# An antibody on the strands of the ATP synthase epsilon chain

The surface that this antibody Fv covered on the ATP synthase epsilon chain consisted mostly of β-strands, with a few adjoining loop residues. It offered nonpolar footholds on a proline, a phenylalanine and leucines, alongside an arginine and several acidic side chains.

Target sequence: MSLTLRVLAPDKSVFDDTVEEVILPSTTGLLGILPGHISMVTAIDIGVLKLRSSNGNWDSIALMGGFAEVESDDVTVLVNAAELGKSIDKATAEKEFEQAKAALNKLEDQAGNSADKLKAKESLNKARARSQAVGE

Starting antibody: VH: EVQLVQSGAEVKKPGESLKISCKGSGYNFAHATLAWVRQMPGKGLEWMGMIFLFLDAQRYSPSFQGQVTISADKSITTAYLQWSSLKASDTAMYYCARYKGIGLTRLAYWGQGTLVTVSS VL: DIVMTQTPLSSPVTLGQPASISCRSSQSLRAKSGTTYLSWLQQRPGQPPRLLIYKASKRDSGVPDRFSGSGAGTDFTLKISRVEAEDVGVYYCMQYFDFTQTFGGGTKVEIK

Computed backbone of the complex, before any changes:
Amino acid sequence: MSLTLRVLAPDKSVFDDTVEEVILPSTTGLLGILPGHISMVTAIDIGVLKLRSSNGNWDSIALMGGFAEVESDDVTVLVNAAELGKSIDKATAEKEFEQAKAALNKLEDQAGNSADKLKAKESLNKARARSQAVGE
Amino acid sequence: EVQLVQSGAEVKKPGESLKISCKGSGYNFAHATLAWVRQMPGKGLEWMGMIFLFLDAQRYSPSFQGQVTISADKSITTAYLQWSSLKASDTAMYYCARYKGIGLTRLAYWGQGTLVTVSS
Amino acid sequence: DIVMTQTPLSSPVTLGQPASISCRSSQSLRAKSGTTYLSWLQQRPGQPPRLLIYKASKRDSGVPDRFSGSGAGTDFTLKISRVEAEDVGVYYCMQYFDFTQTFGGGTKVEIK
């Protein structure tokens, strides 16, 4: 059978359709969801959600952290932000990833400000997720 | 058992501020989503807005945007509805409600209501 | 905003007889998945609202099977197969398709 997948940010629905499989970037690792999966709630990392549609093709969604719930073949993902991989410009995503990487490297060379380093790491993780969500 | 317990009835004058509360219990929901609903005397239900507690983000009905503030204290699963300056037209019953599950779902759990009366 | 229109405004019903309440949305409430984001609520006199039906046709836990919901797209119906005294109250449809959620105007069910 199939799953219902709904990916929500606070201001919009990013995806709301049937799928055959979802791979969630759970804080405990990648988590594969197929029809018949037990009910659960899990925290979602900054990372990439992968979904397989009925034609067998995989698509990606960049996720900026949040939560997911699985219940009775309904998968609901509520995140701070989400972008379909197909909608992301590849060159921009790669440029932003390299910029975030350089910014973190400069801070790691300096003593001291762990709040700034934490923000830079988070920005790098977000830029990586967007770059990874872009298809070839 | 899921319960939503709201603060008691209020009698206020126009221009006064007010903050009413809604405390949830039953399940530990670090990711609860709550809505506020107004019912003016003899009238129907009006959705005012919601708060995604896990994301600390609010969404308001256009009719209520800028008129009220929705907030929460996640550590005690308590939501608040606040006015900076009440009007007589704010006289109504106010319900808090909790969505079943995360995100945009059904309003499955309801508080008992808080009657707010604003008159000179 | 999605406008929800209910008819009738009032439905006096003889005890034991059926009641039927209509709700129409200004746009489709159906997702690509086929899920329909419509709820029915009951508000008995002096009480807070109570969820009866979600996803247009699914009864919430503890709701008697005399309540049934139907419809798709933009036109929805709540039916009570045999009205009982405790069914007196106002019934609301509610859409949760959009982030700005909206209620219908309500239908009062009363015993005549």
């Amino acid at each position: 059978m199939s799953l219902t997948l709904r990916v929500l940010a606070p201001d919009k629905s990013v995806f709301d359709d049937t799928v055959e499989e979802v791979i969630l970037p759970s804080t405990t690792g990648l988590l594969g969801i197929l029809p018949g999966h037990i009910s659960m709630v899990t925290a979602i990392d900054i990372g990439v959600l992968k979904l397989r549609s009925s034609n067998g093709n995989w698509d990606s969604i960049a996720l900026m952290g949040g939560f997911a719930e699985v219940e009775s073949d309904d998968v609901t993902v509520l995140v701070n932000a989400a972008e379909l991989g197909k909608s992301i410009d590849k060159a921009t995503a790669e440029k932003e990833f390299e910029q975030a990487k350089a910014a973190l490297n400069k801070l790691e060379d300096q003593a001291g400000n762990s709040a700034d380093k934490l923000k830079a790491k988070e920005s790098l993780n977000k830029a990586r997720a967007r770059s990874q969500a872009v298809g070839e | 058992e899921v319960q939503l317990v709201q603060s008691g009835a209020e009698v206020k004058k126009p221009g006064e501020s007010l903050k009413i509360s809604c405390k949830g219990s039953g399940y530990n929901f670090a990711h609860a989503t709550l809505a506020w609903v107004r019912q003016m005397p003899g009238k129907g239900l009006e959705w005012m807005g919601m708060i995604f507690l896990f994301l600390d983000a609010q969404r308001y009905s256009p009719s209520f945007q800028g008129q009220v503030t929705i907030s929460a204290d996640k550590s005690i699963t308590t939501a608040y509805l606040q006015w900076s300056s009440l009007k007589a037209s704010d006289t109504a019953m106010y319900y808090c409600a909790r969505y079943k599950g995360i995100g945009l779902t059904r309003l499955a759990y309801w508080g008992q209501g808080t009657l707010v009366t604003v008159s000179s | 905003d999605i406008v929800m229109t209910q008819t009738p405004l009032s439905s006096p019903v003889t005890l034991g007889q059926p009641a039927s309440i209509s709700c129409r949305s200004s746009q489709s409430l159906r997702a690509k998945s086929g899920t329909t984001y419509l709820s029915w609520l009951q508000q008995r006199p002096g009480q807070p609202p109570r969820l009866l039906i979600y996803k247009a046709s699914k009864r919430d836990s503890g709701v008697p099977d005399r309540f049934s919901g139907s419809g798709a797209g933009t036109d929805f119906t709540l039916k009570i197969s045999r009205v009982e005294a405790e069914d007196v109250g106002v019934y609301y449809c509610m859409q949760y398709f959009d982030f700005t959620q909206t209620f219908g105007g309500g239908t009062k069910v009363e015993i005549k």

All structures and outcomes here were computed rather than measured, and real binding may differ. Antibody residues carry the prefix HC (heavy chain) or LC (light chain), and unprefixed residues belong to the target. Numbering runs sequentially along each chain rather than following an antibody scheme. Each variant was compared with the reference, the best design up to that point, initially the starting antibody.

## CDR-H3 and the light-chain loops

The first variant combined HC I102W/LC Y37D. HC I102 had rested against F67, A68, E69 and T76, with a backbone hydrogen bond to E69, while LC Y37 had touched R6 and hydrogen-bonded to D16. Incorporating the pair was predicted to reduce affinity sharply. The antibody could no longer be placed reliably on the target. Crowding by the indole or loss of the tyrosine's contacts may have been responsible.

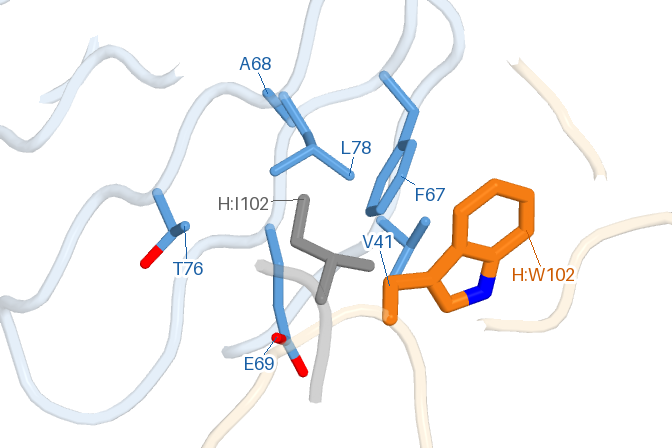
HC I102W near F67, A68, E69 and T76, with the old side chain gray, the new one orange and target residues blue. The close-ups each come from a single predicted structure, whose polar contacts are dashed; the description keeps to bonds found in a majority of the models.

LC S33Q/LC F99A replaced a serine beside D17 and a ring lying along L8 through K12. The computed consequence was preserved binding. The glutamine reached T4 and D16 through T18, hydrogen-bonding to D16. The alanine only grazed the target, and HC R59 lost its hydrogen bond to the D11 backbone. Gains and losses may have cancelled, and neither mutation was kept.

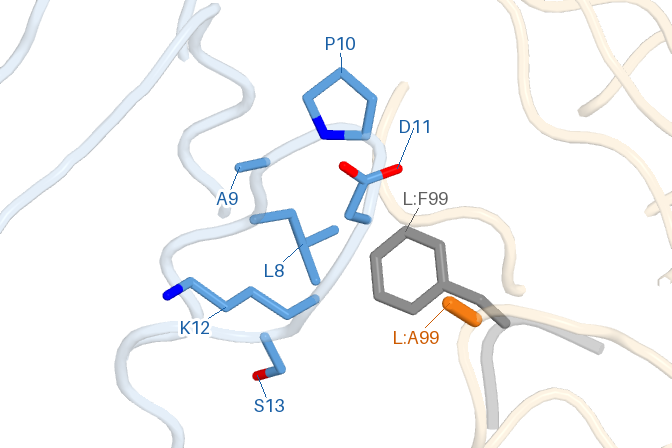
LC F99A beside the target segment from L8 to S13.

HC I102L, made alone, moved the branch point of the side chain that met F67, A68, E69 and T76. With this mutation, the antibody's modelled hold was essentially unchanged. Leucine gave up T76 but retained the other contacts and the backbone bond to E69, suggesting that either aliphatic shape fitted. The reference stayed as it was.

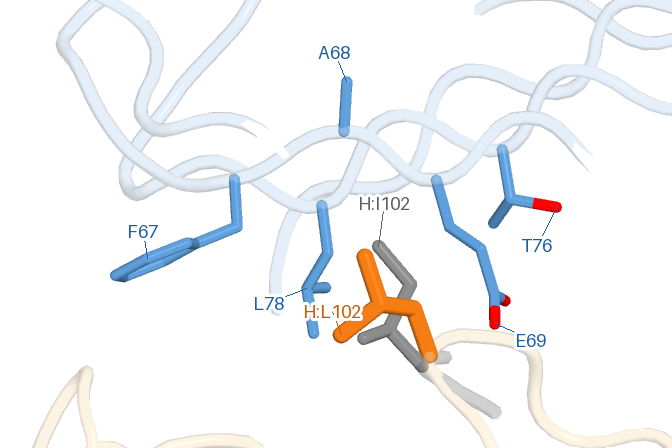
HC I102L with F67, A68, E69, T76 and L78.

LC K32S/LC Y37F shortened a lysine lying against D17 and removed the hydroxyl from the tyrosine spanning R6 and D16. Upon these changes, the complex was predicted to form less readily. The serine bonded to the backbone of D16 and D17, but the phenylalanine kept only R6, and CDR-H2 lost contacts at P10 and D11. The missing tyrosine bond to D16 was a plausible cause, though not an isolated one.

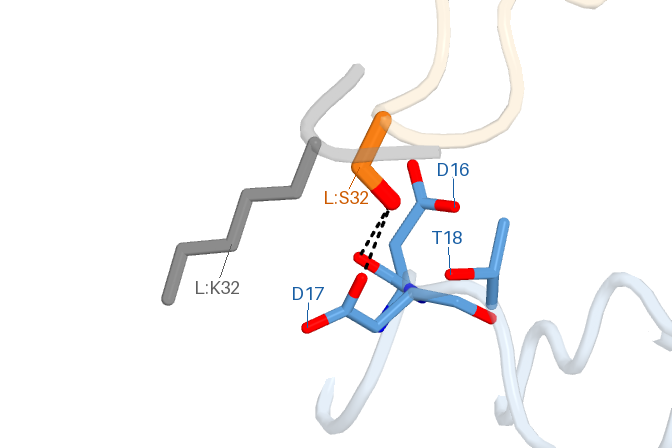
LC K32S near D16, D17 and T18.

HC L104W/LC F99M altered a leucine that skimmed R6 and L8, together with the ring along L8 through K12. The pair was expected to leave binding about as it was. Tryptophan settled against L8, while methionine touched only P10 and D11. One chain may have made up for what the other surrendered, and neither mutation was retained.

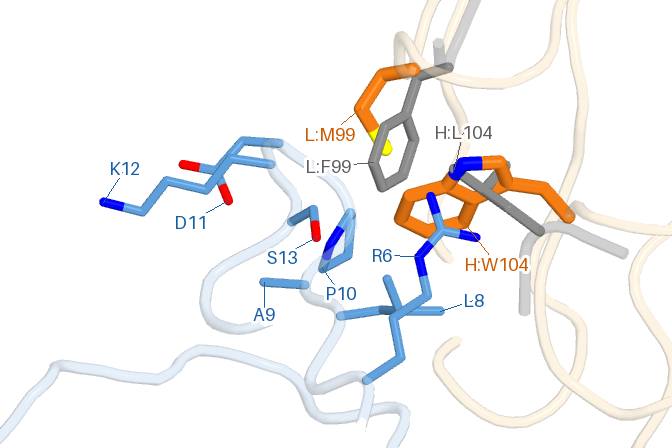
LC F99M and HC L104W with R6 and the stretch from L8 to S13.

LC Y96N replaced a CDR-L3 tyrosine that scarcely reached R6. Incorporating it was predicted to boost affinity, and this variant became the reference. The asparagine was just as peripheral, but in CDR-L1, LC A31 now touched D16 and LC S33 hydrogen-bonded to it. HC R59 and LC F99 lost their interactions with D11. The benefit seemed indirect, with the smaller residue perhaps letting the neighboring loop settle differently.

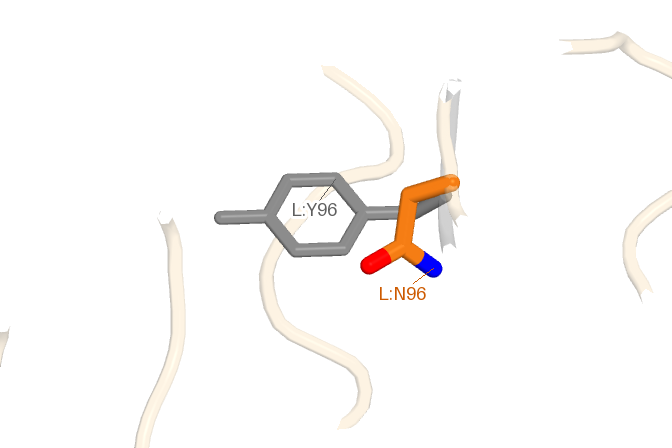
LC Y96N, with no target residue near enough to be drawn.

## CDR-H2 and the surface around P10 and F67

HC F52L/HC G101Y changed a ring resting on P10 and L78 and a glycine at the fringe of E69. The predicted consequence was weakened binding. Leucine kept L78 but lost P10, and the tyrosine leaned on E69. HC R59 gained a bond to the P10 backbone, while LC S33 lost its bond to D16. Aromatic faces pack well against proline, so losing the ring may have mattered, as may losing the glycine's flexibility.

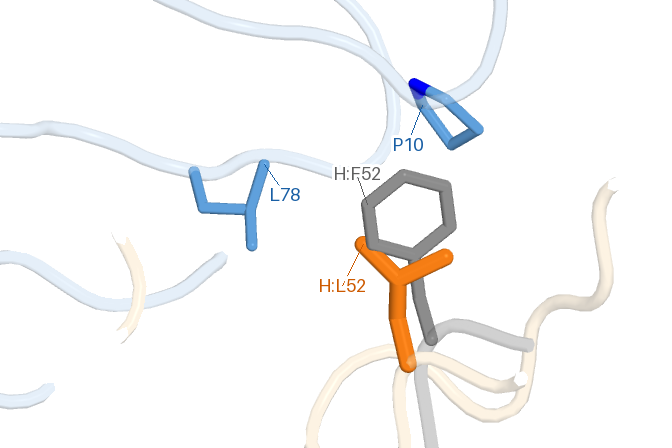
HC F52L beside P10 and L78.

HC F54K/LC F99Y altered two phenylalanines, the first against G66 and F67, the second along L8, A9, P10, K12 and S13. With both mutations, the modelled grip loosened. Lysine retained only F67, although the tyrosine added hydrogen bonds to the backbone of A9 and K12. Placing a charge beside a nonpolar ring, or stripping water from the new hydroxyl, may have cost more than those bonds returned.

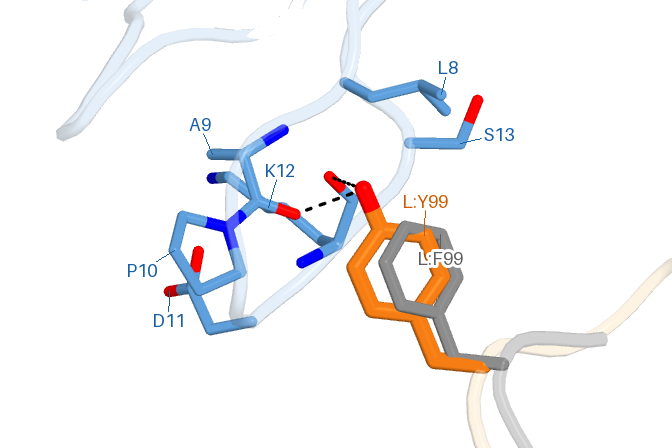
LC F99Y along L8, A9, P10, D11, K12 and S13.

HC F52M/LC S33H exchanged the ring on P10 and L78 and the serine that bonded to D16 and touched D17. Upon this exchange, the complex was expected to form less readily. Histidine preserved the D16 bond and reached T18, but LC A31 and LC K32 lost their contacts. Methionine found no stable partner, suggesting that a flexible chain was a poor substitute for the flat ring.

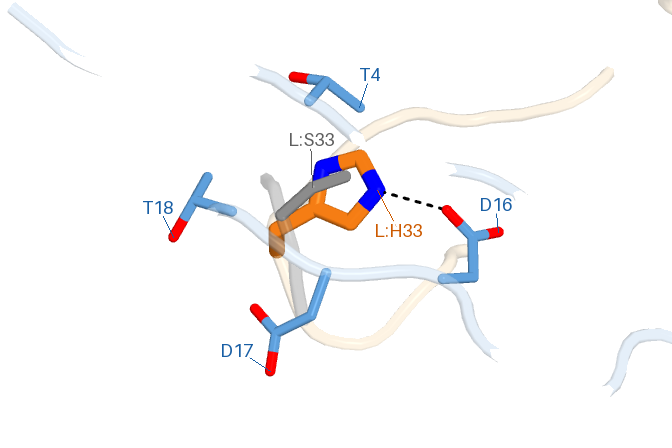
LC S33H with T4, D16, D17 and T18.

HC F54I/LC Y37D removed the ring over G66 and F67 and the tyrosine linking R6 and D16. The combination was expected to weaken binding. Isoleucine touched only F67. The aspartate formed a salt bridge with R6 but left D16, and CDR-L1 made new hydrogen bonds through LC S33 and LC T35. These polar gains apparently did not replace what the two rings had supplied.

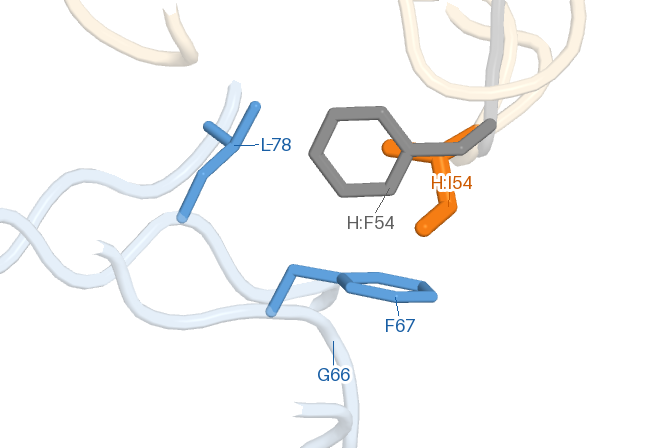
HC F54I near G66, F67 and L78.

HC F52Y/HC L55Y changed two residues that shared P10 and L78, the leucine also reaching V79 and N80. Incorporating both tyrosines was predicted to lower affinity. HC Y52 bonded to the P10 backbone but lost L78, while HC Y55 kept the leucine's contacts and bonded to the V79 backbone. HC A57 came away from P10. The larger, more polar side chains may have disturbed a close nonpolar fit.

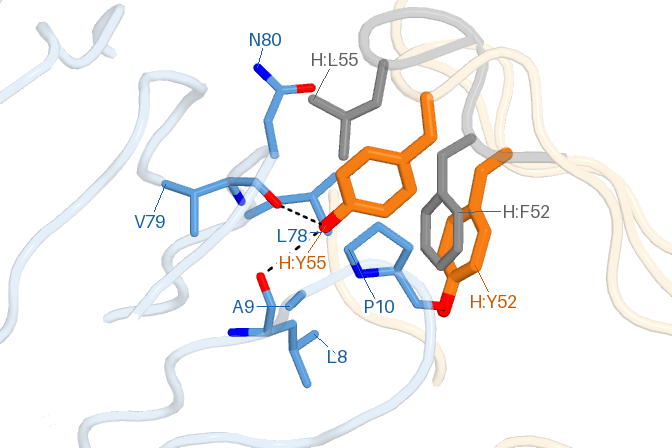
HC L55Y and HC F52Y around P10, L78, V79 and N80.

HC F54R/HC R59A replaced the ring on G66 and F67 and an arginine that by then only brushed P10 and D11. The modelled consequence was weaker binding. The new arginine kept F67 alone, the alanine hardly reached P10, and LC F99 lost L8, K12 and S13. Those losses on the other chain hinted at a shift of the whole antibody, attributable to either mutation.

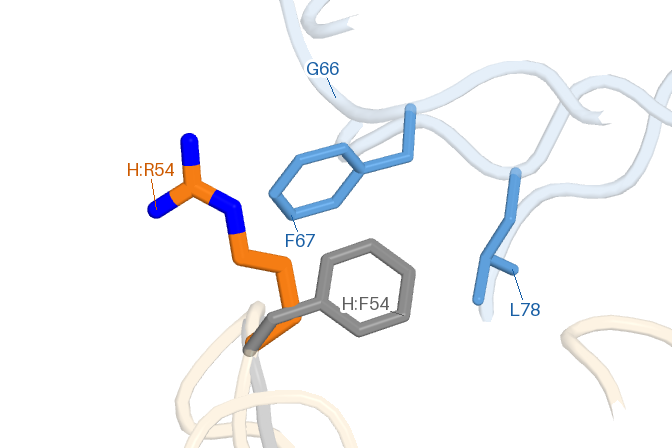
HC F54R with G66, F67 and L78.

HC L55Y/LC A31W enlarged the leucine among P10, L78, V79 and N80 and the alanine against D16. With this pair, the predicted hold loosened greatly, and no dependable arrangement of the complex emerged. Tryptophan may have been too large for the alanine's place, although HC L55Y had also appeared in an earlier unfavorable variant.

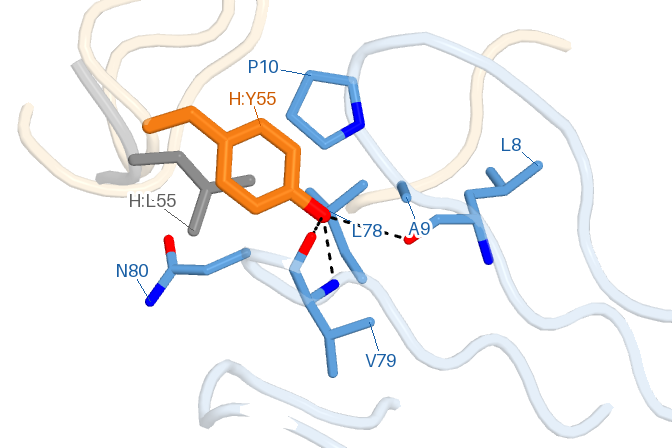
HC L55Y near P10, L78, V79 and N80.

## The strands bearing R6, D16 and F67

HC I102L/LC F99L put leucine in place of both the isoleucine on F67, A68, E69 and T76 and the ring along L8, A9, P10, K12 and S13. Upon these mutations, the complex was predicted to form far more readily, and the variant became the reference. HC L102 kept the isoleucine's interactions, while LC L99 touched just D11 and K12. HC R59 now bonded to the backbone of both P10 and D11, and LC F97 made a backbone hydrogen bond to R6.

A smaller side chain at LC 99 may have let these polar groups approach. HC I102L alone had been neutral, which pointed toward LC F99L or the pairing, but that comparison predated LC Y96N.

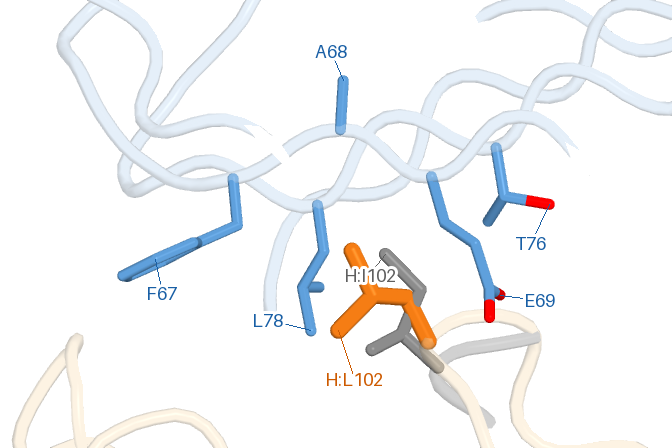
HC I102L among F67, A68, E69, T76 and L78.

HC G103Y/LC Y37F changed a glycine with a backbone hydrogen bond to R6 and the tyrosine engaging R6 and D16. The pair was expected to impair binding. HC Y103 kept the backbone bond and added packing against R6 and T76, but LC F37 and LC A31 both lost D16. As before, removal of the hydroxyl was a likely contributor, though the added bulk in CDR-H3 could not be excluded.

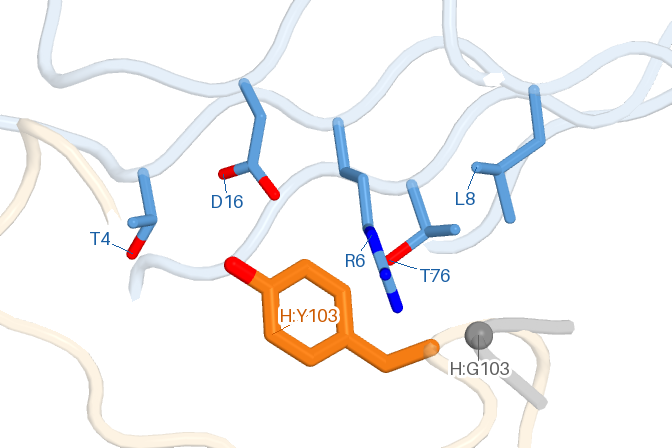
HC G103Y with T4, R6, L8, D16 and T76.

HC H31L/HC F54A altered two neighbors of F67, the phenylalanine also covering G66. Incorporating them was predicted to raise affinity, and both were carried into the reference. Leucine and alanine each touched F67 and no new contact appeared, so the contacts did not explain the gain. Leucine may have suited the ring better than histidine, or alanine may have left room that lysine, isoleucine and arginine had not.

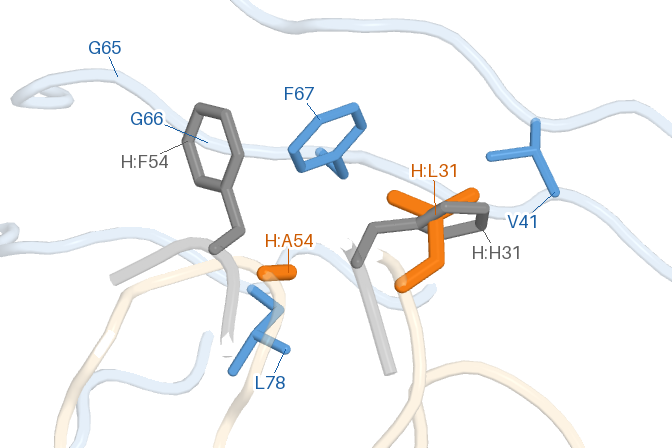
HC F54A and HC H31L near V41, G65, G66, F67 and L78.

LC K32H/LC K55R replaced one lysine lying against D17 and another in a salt bridge with D74. The computed consequence was little change in binding. Histidine still met D17 and arginine still paired with D74, although LC S33 lost its bond to D16. Each replacement appeared to do its predecessor's job, and the reference was retained.

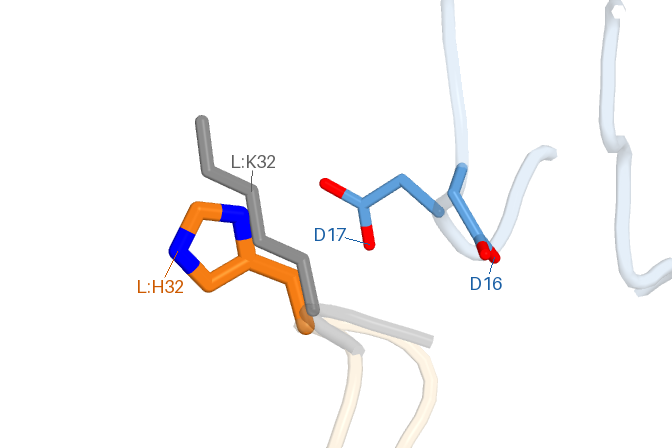
LC K32H beside D16 and D17.

## The interface as a whole

The best design carried HC H31L/HC F54A/HC I102L and LC Y96N/LC F99L. It was predicted to bind far better than the starting antibody, and its interface was modelled with confidence.

Final antibody: VH: EVQLVQSGAEVKKPGESLKISCKGSGYNFALATLAWVRQMPGKGLEWMGMIFLALDAQRYSPSFQGQVTISADKSITTAYLQWSSLKASDTAMYYCARYKGLGLTRLAYWGQGTLVTVSS VL: DIVMTQTPLSSPVTLGQPASISCRSSQSLRAKSGTTYLSWLQQRPGQPPRLLIYKASKRDSGVPDRFSGSGAGTDFTLKISRVEAEDVGVYYCMQNFDLTQTFGGGTKVEIK

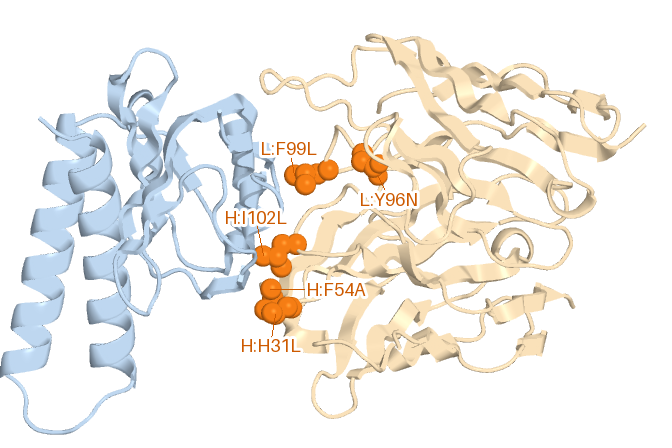
The whole final complex, with the target pale blue, the antibody pale orange and side chains that differ from the start as orange spheres.

The predictions favored nonpolar cover for P10 and L78, supplied by phenylalanine at HC 52 and leucine at HC 55. Around F67 they favored aliphatic residues: leucine at HC 31 together with alanine at HC 54, and leucine or isoleucine at HC 102 with its backbone bond to E69. At P10 through K12, the best arrangement combined leucine at LC 99 with an arginine at HC 59 that bonded to the target backbone.

On the charged part of the surface, the predictions favored tyrosine at LC 37 spanning R6 and D16, small residues at LC 31 and LC 33, and a positive charge at LC 55 opposite D74. Asparagine was preferred to tyrosine at LC 96, the only gain traced to a single mutation.

They disfavored every variant that replaced HC F52 or LC Y37, put a positive charge at HC 54, enlarged HC L55 or LC A31, or exchanged a CDR-H3 glycine for tyrosine, although each of these changes came with a second mutation. Added hydrogen bonds and salt bridges were no guarantee of better predicted binding when existing packing was lost alongside them.